Researcher: The site on this Asp23 family protein from Pseudonocardiaceae offers valines, prolines and a leucine, along with an arginine and a glutamate. How does a nanobody cover the greasy part while satisfying the polar groups?

The target sequence is MTAPLADTVAEAVLAHPAVHRLDPGPFGALASYLPGRRVEGVRAAGPGEPVEIGVVLKLGGPVPEVVADLRARVREVAGDVPVDVTVTDVVLAGDD

The starting nanobody is EVQLVESGGGLVQAGGSLRLSCVASGIISNSILMAWYRQPPGNERDWVATILGKYIDYADSVKGRFTVSRDNAKNTLYLQMNSLEPEDTATYYCWDNSGEIWGQGTLVTVSS

Predicted structure:
Amino acid sequence: MTAPLADTVAEAVLAHPAVHRLDPGPFGALASYLPGRRVEGVRAAGPGEPVEIGVVLKLGGPVPEVVADLRARVREVAGDVPVDVTVTDVVLAGDD
Amino acid sequence: EVQLVESGGGLVQAGGSLRLSCVASGIISNSILMAWYRQPPGNERDWVATILGKYIDYADSVKGRFTVSRDNAKNTLYLQMNSLEPEDTATYYCWDNSGEIWGQGTLVTVSS
Repeated sequence: MTAPLADTVAEAVLAHPAVHRLDPGPFGALASYLPGRRVEGVRAAGPGEPVEIGVVLKLGGPVPEVVADLRARVREVAGDVPVDVTVTDVVLAGDD
Repeated sequence: EVQLVESGGGLVQAGGSLRLSCVASGIISNSILMAWYRQPPGNERDWVATILGKYIDYADSVKGRFTVSRDNAKNTLYLQMNSLEPEDTATYYCWDNSGEIWGQGTLVTVSS
């Protein structure tokens, strides 16, 4: 039983130490819809398809480098596909 | 497609100032993540500053001396560089997240 791609992408993104949370954007549109639930902040239709993620990052390092690392992590699980990363907000390190 | 063109580089004495410009062609998104990098001669590209909306951050080596600003009406990102030191000598590059693209760079040389 294999987890849906959206769950695998979400897990990989949330494992990054600079990620505070996934974020579905100002209109809540960035999500994957699954039976009885949704994965906010990830659009991943399937292997070989482009992936979109939305994130809130922790303040503490060069944001472009975090974004590049996130793209690499997503590609490890989703394949060599286009990965759009939207950073919606930045929060202080160590805060909720 | 977004293209980035840097300008404003040149030769300046230590202690001097320069303002770099990066003109972006294309449509500005609602959440623009851009950055300045620099590549000293014979070295790798180093991060200088990031702008994301109202959030601005700087590398420790330039804090208090460099200021980033943006003019959305002109699609232009600025880097004001004050109190320049010989260690600031580098080719300065603009970077944009929407296409993960770089400009061609503008050379800044700071002499003693």

Modeller: All structures and outcomes here are computed, not measured. Numbering runs sequentially along each chain, with no antibody scheme.

The binder's Y37, W47, T50 and W95 gather around the target's P62 and P64, where a loop enters a helix. Binder L33 meets target V63, L52 meets V87, and Y55 meets L59 and V90. Binder N97 and E100 engage the target's helical R71. Each mutant is built on, and compared with, the best design so far, the incumbent.

Researcher: True or false: L33F, in the binder's CDR1, changes predicted binding very little.

Modeller: False; predicted binding deteriorates. Leucine rests against the target's V63, while the mutant has no reliable docked position. Phenylalanine is also hydrophobic, so shape is the likely problem.

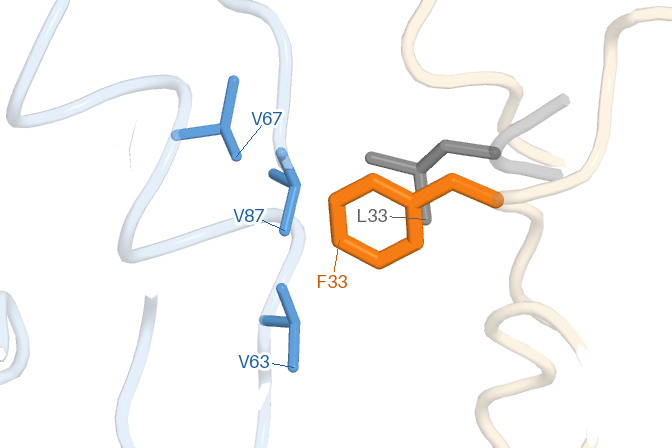
L33F near target V63, V67 and V87, with the old side chain gray, the new one orange and target residues blue. The close-ups each come from a single predicted structure, whose polar contacts are dashed; the discussion ignores those that don't recur across predictions.

Researcher: Is predicted binding diminished in L33F/Y55L/N97Y?

Modeller: Yes, greatly, and the model cannot place the binder with confidence. Besides repeating L33F, this removes the CDR2 ring lying on target L59 and V90, and the CDR3 amide of N97, a residue that hydrogen-bonds to target R71 and the V85 backbone. Either could add to the damage.

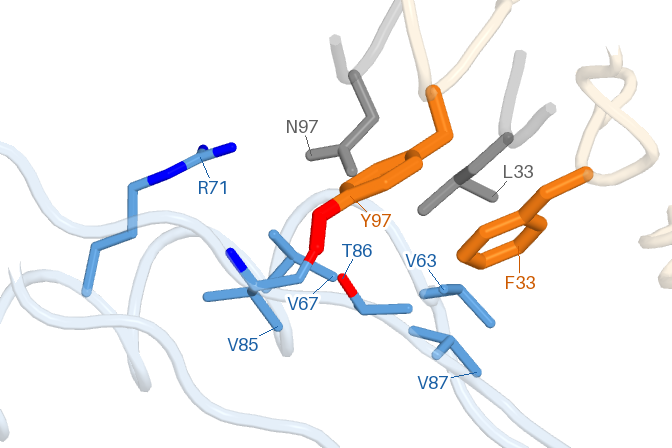
N97Y and L33F with target V63, V67, R71 and V85.

Researcher: True or false: T50V/W95Y/N97K would boost predicted affinity.

Modeller: False; it falls steeply, and the pose is uncertain. T50 in CDR2 and W95 in CDR3 both touch the target's P64, and lysine would bring positive charge near its R71. Disturbed packing and repulsion are both plausible.

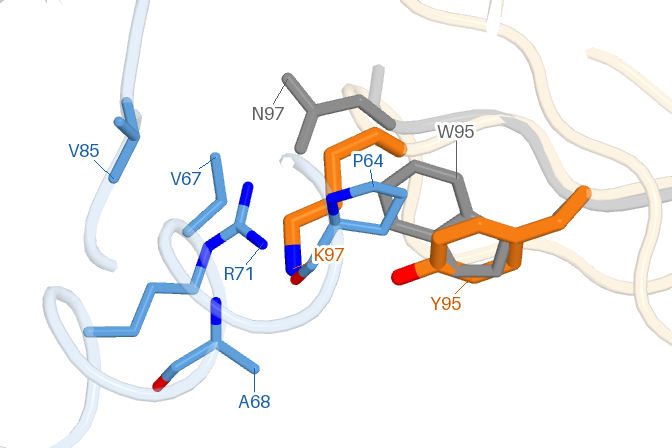
N97K and W95Y, laid onto the earlier design's pose, with target P64, R71 and V85.

Researcher: Does T50I leave predicted affinity intact?

Modeller: No, it drops sharply, with no trustworthy pose. A greasier residue might seem to suit the target's P64, but isoleucine is larger than threonine and lacks its hydroxyl. I infer a need for threonine's size, its polarity or both.

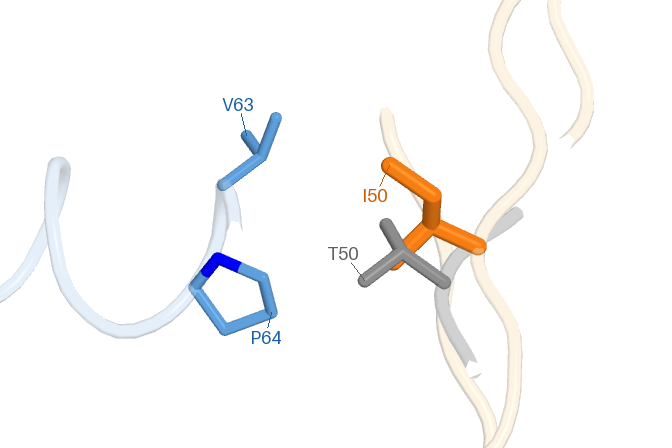
T50I beside target V63 and P64.

Researcher: Is N97D bad news for predicted binding?

Modeller: Yes, very bad, and the docking becomes unreliable. Aspartate looks like a natural partner for the target's R71, but it lacks asparagine's side-chain hydrogen-bond donor. The bond to the target's V85 backbone may depend on that donor.

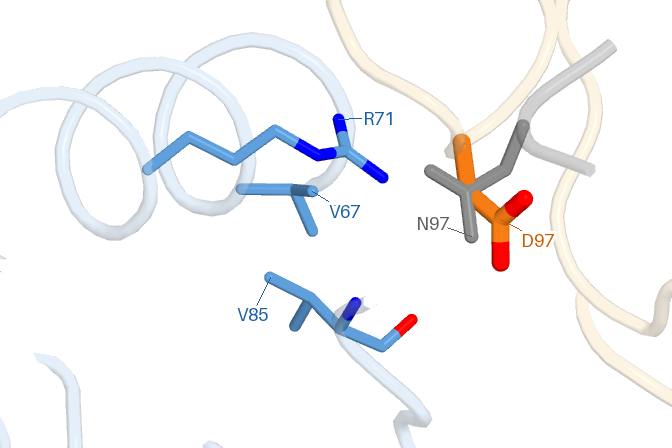
N97D with target V67, R71 and V85.

Researcher: True or false: S31K/T50V changes predicted binding very little.

Modeller: False; it deteriorates, and the pose is unsettled. S31 in CDR1 has no lasting target contact, so suspicion falls on T50 against the target's P64. Valine keeps threonine's shape without the hydroxyl, which hints that polarity matters, though the lysine could contribute.

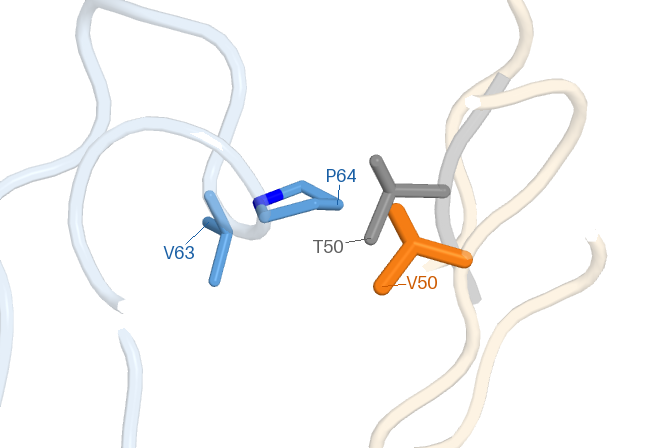
T50V beside target V63 and P64.

Researcher: Is predicted binding diminished by E100D, in CDR3?

Modeller: No, it is enhanced, and this mutant becomes the incumbent. Like glutamate, aspartate lies against the target's R71 and forms a salt bridge with it. The binder's N97 now also hydrogen-bonds to R71 through backbone. The shorter acid may hold the same charge pair with less flexibility to give up.

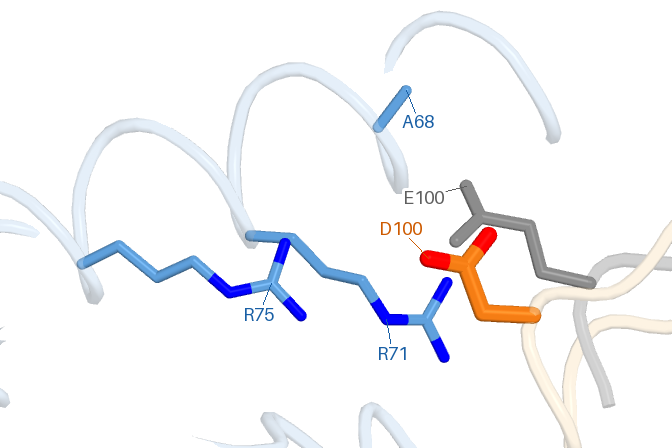
E100D with target A68, R71 and R75.

Researcher: True or false: Y55T/N97R/D100S would boost predicted affinity.

Modeller: False; it plunges, and no dependable pose emerges. Threonine offers less surface to target L59 and V90, serine cannot make the salt bridge, and arginine would face the target's own R71. The blame cannot be divided.

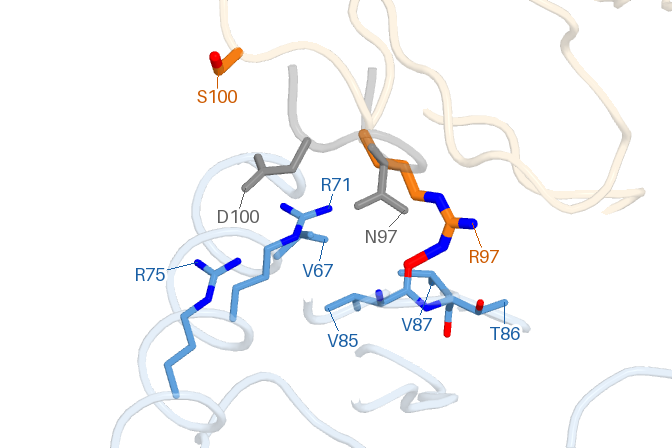
N97R and D100S with target R71, R75 and V85.

Researcher: Does A35L/T50R leave predicted affinity intact?

Modeller: No, it drops a long way, and the binder's placement is doubtful. A35 in CDR1 only grazes the target's P64, while T50 sits against it. Enlarging both probably crowds the proline.

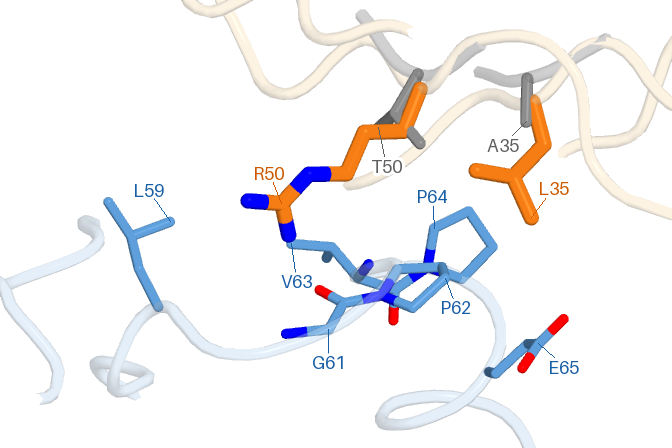
T50R and A35L, laid onto the earlier design's pose, with target P62, V63 and P64.

Researcher: Is L52S/Y55W/D100N bad news for predicted binding?

Modeller: Yes, very bad, with no convincing complex. Serine gives up the CDR2 leucine's hydrophobic cover for target V87, tryptophan puts a larger ring by L59 and V90, and asparagine removes the charge paired with R71. Any of these could be responsible.

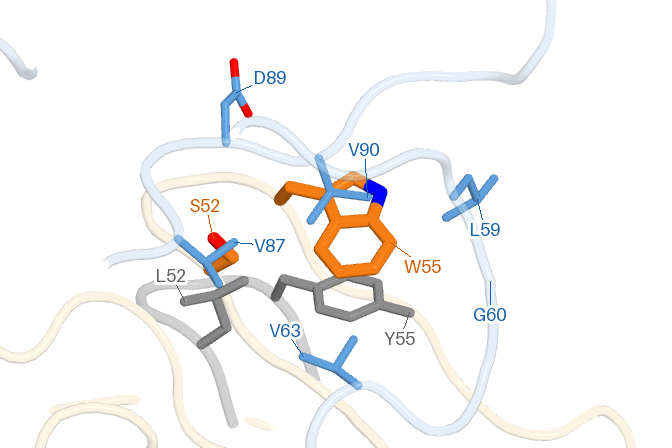
Y55W and L52S with target L59, V87 and V90.

Researcher: True or false: L33W/N97D/D100N changes predicted binding very little.

Modeller: False; it deteriorates badly, and the pose is unresolved. Exchanging the amide and acid near the target's R71 preserves net charge, but N97D is already costly alone. Tryptophan also adds bulk by the target's V63, where phenylalanine fares poorly.

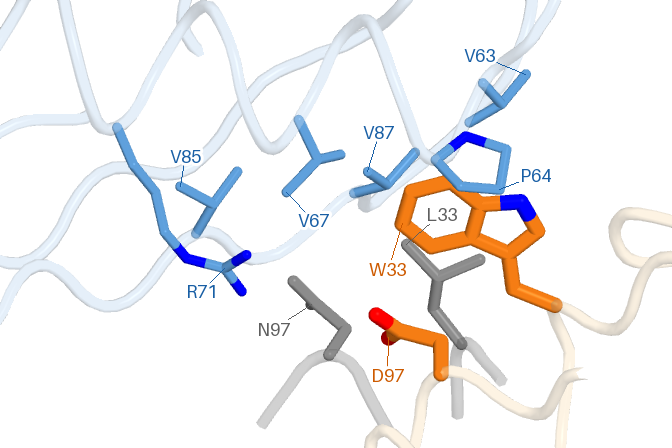
L33W and N97D with target V63, R71 and V85.

Researcher: Is predicted binding diminished in L33Q/N97P/D100T?

Modeller: Yes, severely, and the model settles on no clear arrangement. Glutamine brings polarity to the target's V63, proline has neither an amide side chain nor a backbone NH, and threonine has no charge for the target's R71. All are plausible costs.

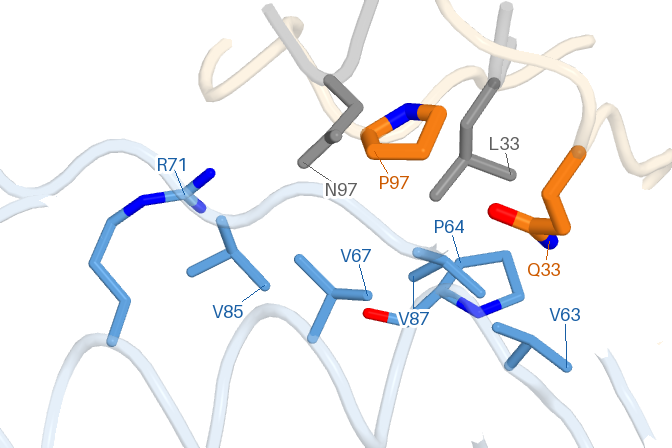
L33Q and N97P with target V63, R71 and V85.

Researcher: True or false: S29F/D57E would boost predicted affinity.

Modeller: True, it goes up, and both swaps join the incumbent. Position 29 in CDR1 makes no steady target contact before or after. In CDR2, D57 makes none either, but E57 reaches the target's P62 and hydrogen-bonds to its V63 backbone. The binder's framework Y37 and W47 gain contact with target E65 and P64 respectively, while Y55 loses V90. Glutamate's extra reach is the likelier cause, though neither swap is tested alone.

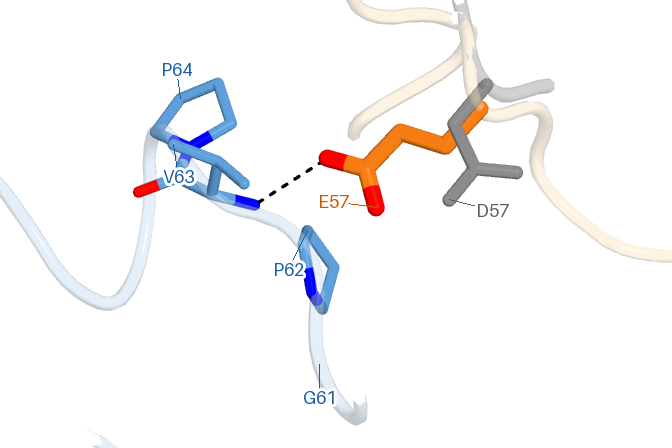
D57E with target G61, P62, V63 and P64.

Researcher: Does A35Q/T50V/D100Q leave predicted affinity intact?

Modeller: No, it drops heavily, leaving the pose in doubt. The binder's A35 now sits against the target's P64, so glutamine may not fit. T50 also loses its hydroxyl, and a neutral residue 100 cannot form the salt bridge to target R71.

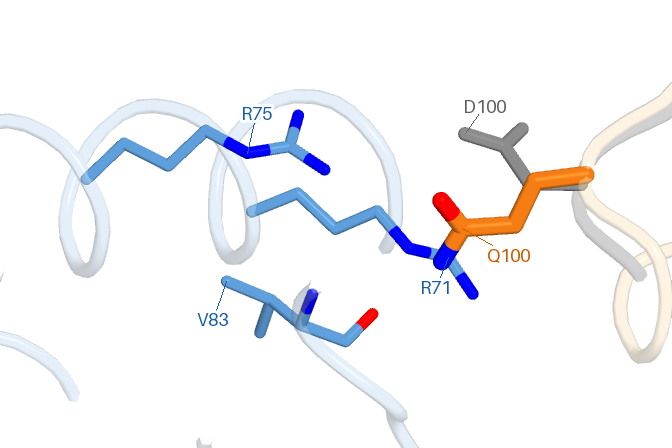
D100Q, laid onto the earlier design's pose, with target R71, R75 and V83.

Researcher: Is I32K/K54E/S98K bad news for predicted binding?

Modeller: No, it's good news, and all three swaps enter the incumbent. These positions, in CDR1, CDR2 and CDR3 respectively, have no steady target contact before or after. The binder's Y55 regains the target's V90, perhaps through a change in its loop, but the swapped residues' contacts don't explain the gain.

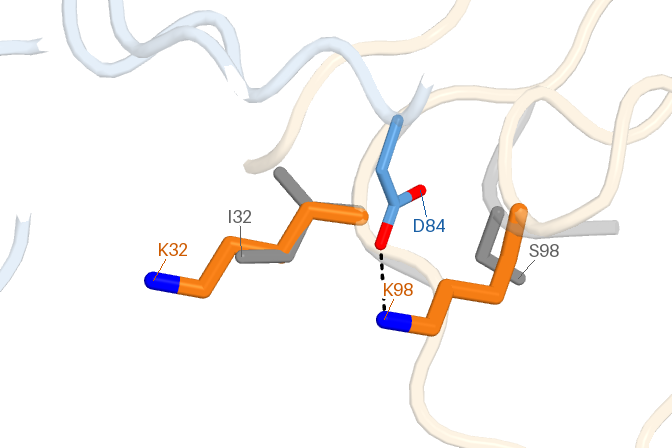
S98K and I32K with target D84.

Researcher: True or false: L52D/Y55I/D100L changes predicted binding very little.

Modeller: False; it deteriorates greatly, without a credible pose. An acid replaces the leucine on the target's greasy V87, while a leucine replaces the acid at its charged R71. Both look mismatched, and the ring over target L59 and V90 goes too.

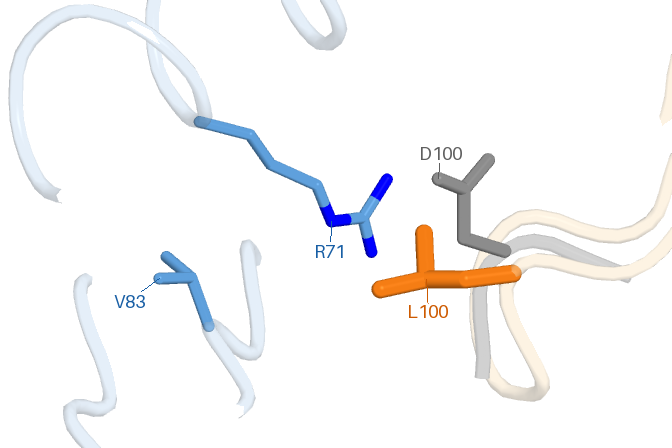
D100L, laid onto the earlier design's pose, with target R71 and V83.

Researcher: Is predicted binding diminished in L33I/D100G?

Modeller: Yes, strongly, and the docking is uncertain. Isoleucine branches closer to the backbone than leucine, which may alter the fit on the target's V63. Glycine abandons the salt bridge to its R71 and may loosen CDR3, so I cannot judge isoleucine alone.

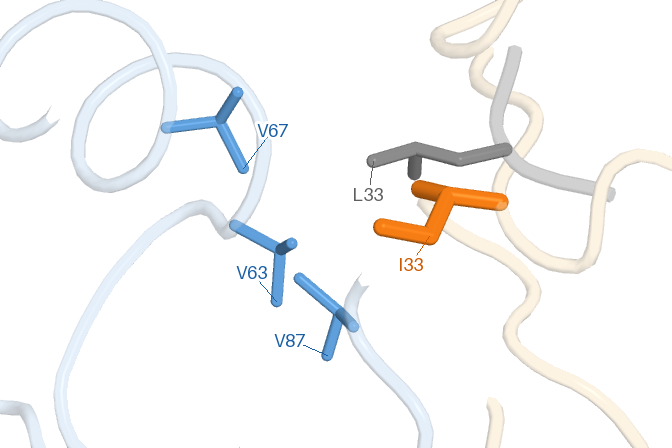
L33I with target V63, V67 and V87.

Researcher: True or false: Y55F/N97T would boost predicted affinity.

Modeller: False; it goes far down, with no secure pose. Phenylalanine keeps a ring for target L59 and V90, losing only the hydroxyl. Threonine probably cannot reproduce N97's hydrogen bonds to target R71 and V85. Given N97D, I suspect that swap more, without clearing Y55F.

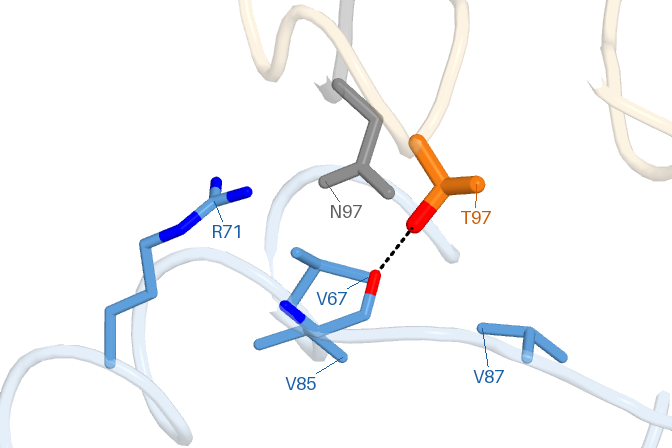
N97T with target V67, R71, V85 and V87.

Researcher: Which design comes out best overall?

Modeller: The one carrying S29F/I32K/K54E/D57E/S98K/E100D. It is predicted to bind far better than the start, with a confidently modelled interface that includes a hydrogen bond from binder Y37 to target E65.

Its sequence is EVQLVESGGGLVQAGGSLRLSCVASGIIFNSKLMAWYRQPPGNERDWVATILGEYIEYADSVKGRFTVSRDNAKNTLYLQMNSLEPEDTATYYCWDNKGDIWGQGTLVTVSS

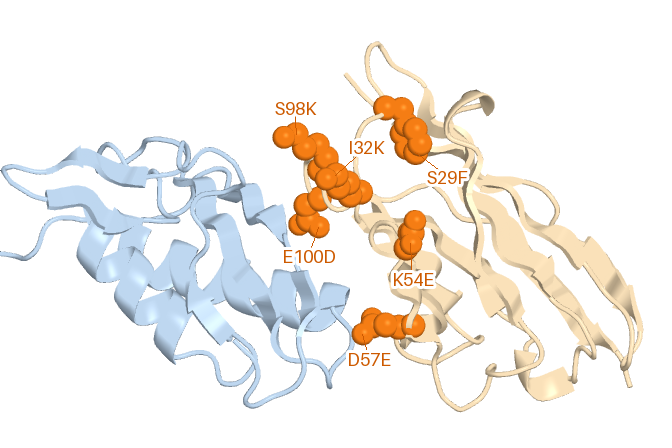
The final complex, with the target pale blue, the binder pale orange and side chains that differ from the start as orange spheres.

Researcher: What does this target want from a binder?

Modeller: The predictions favor a close fit around the target's P62 and P64, with aromatic Y37, W47 and W95 and small A35 and T50 on the binder. They favor leucine at 33 against target V63, and keeping L52 on V87 and Y55 over L59 and V90, though those last two change only alongside other swaps.

The polar contacts appear to need the right length as well as the right chemistry: asparagine at 97 for target R71 and the V85 backbone, aspartate at 100 for R71, and probably glutamate at 57 to reach the V63 backbone.

The predictions argue against aromatic bulk at 33, larger or purely hydrophobic residues at 50, and replacing N97, even with an acid. Every mutant lacking the acid at 100 also fares poorly, though each carries other swaps. The modelled gains come from keeping the hydrophobic contacts while shortening the acid at 100 and changing positions around the interface's edge.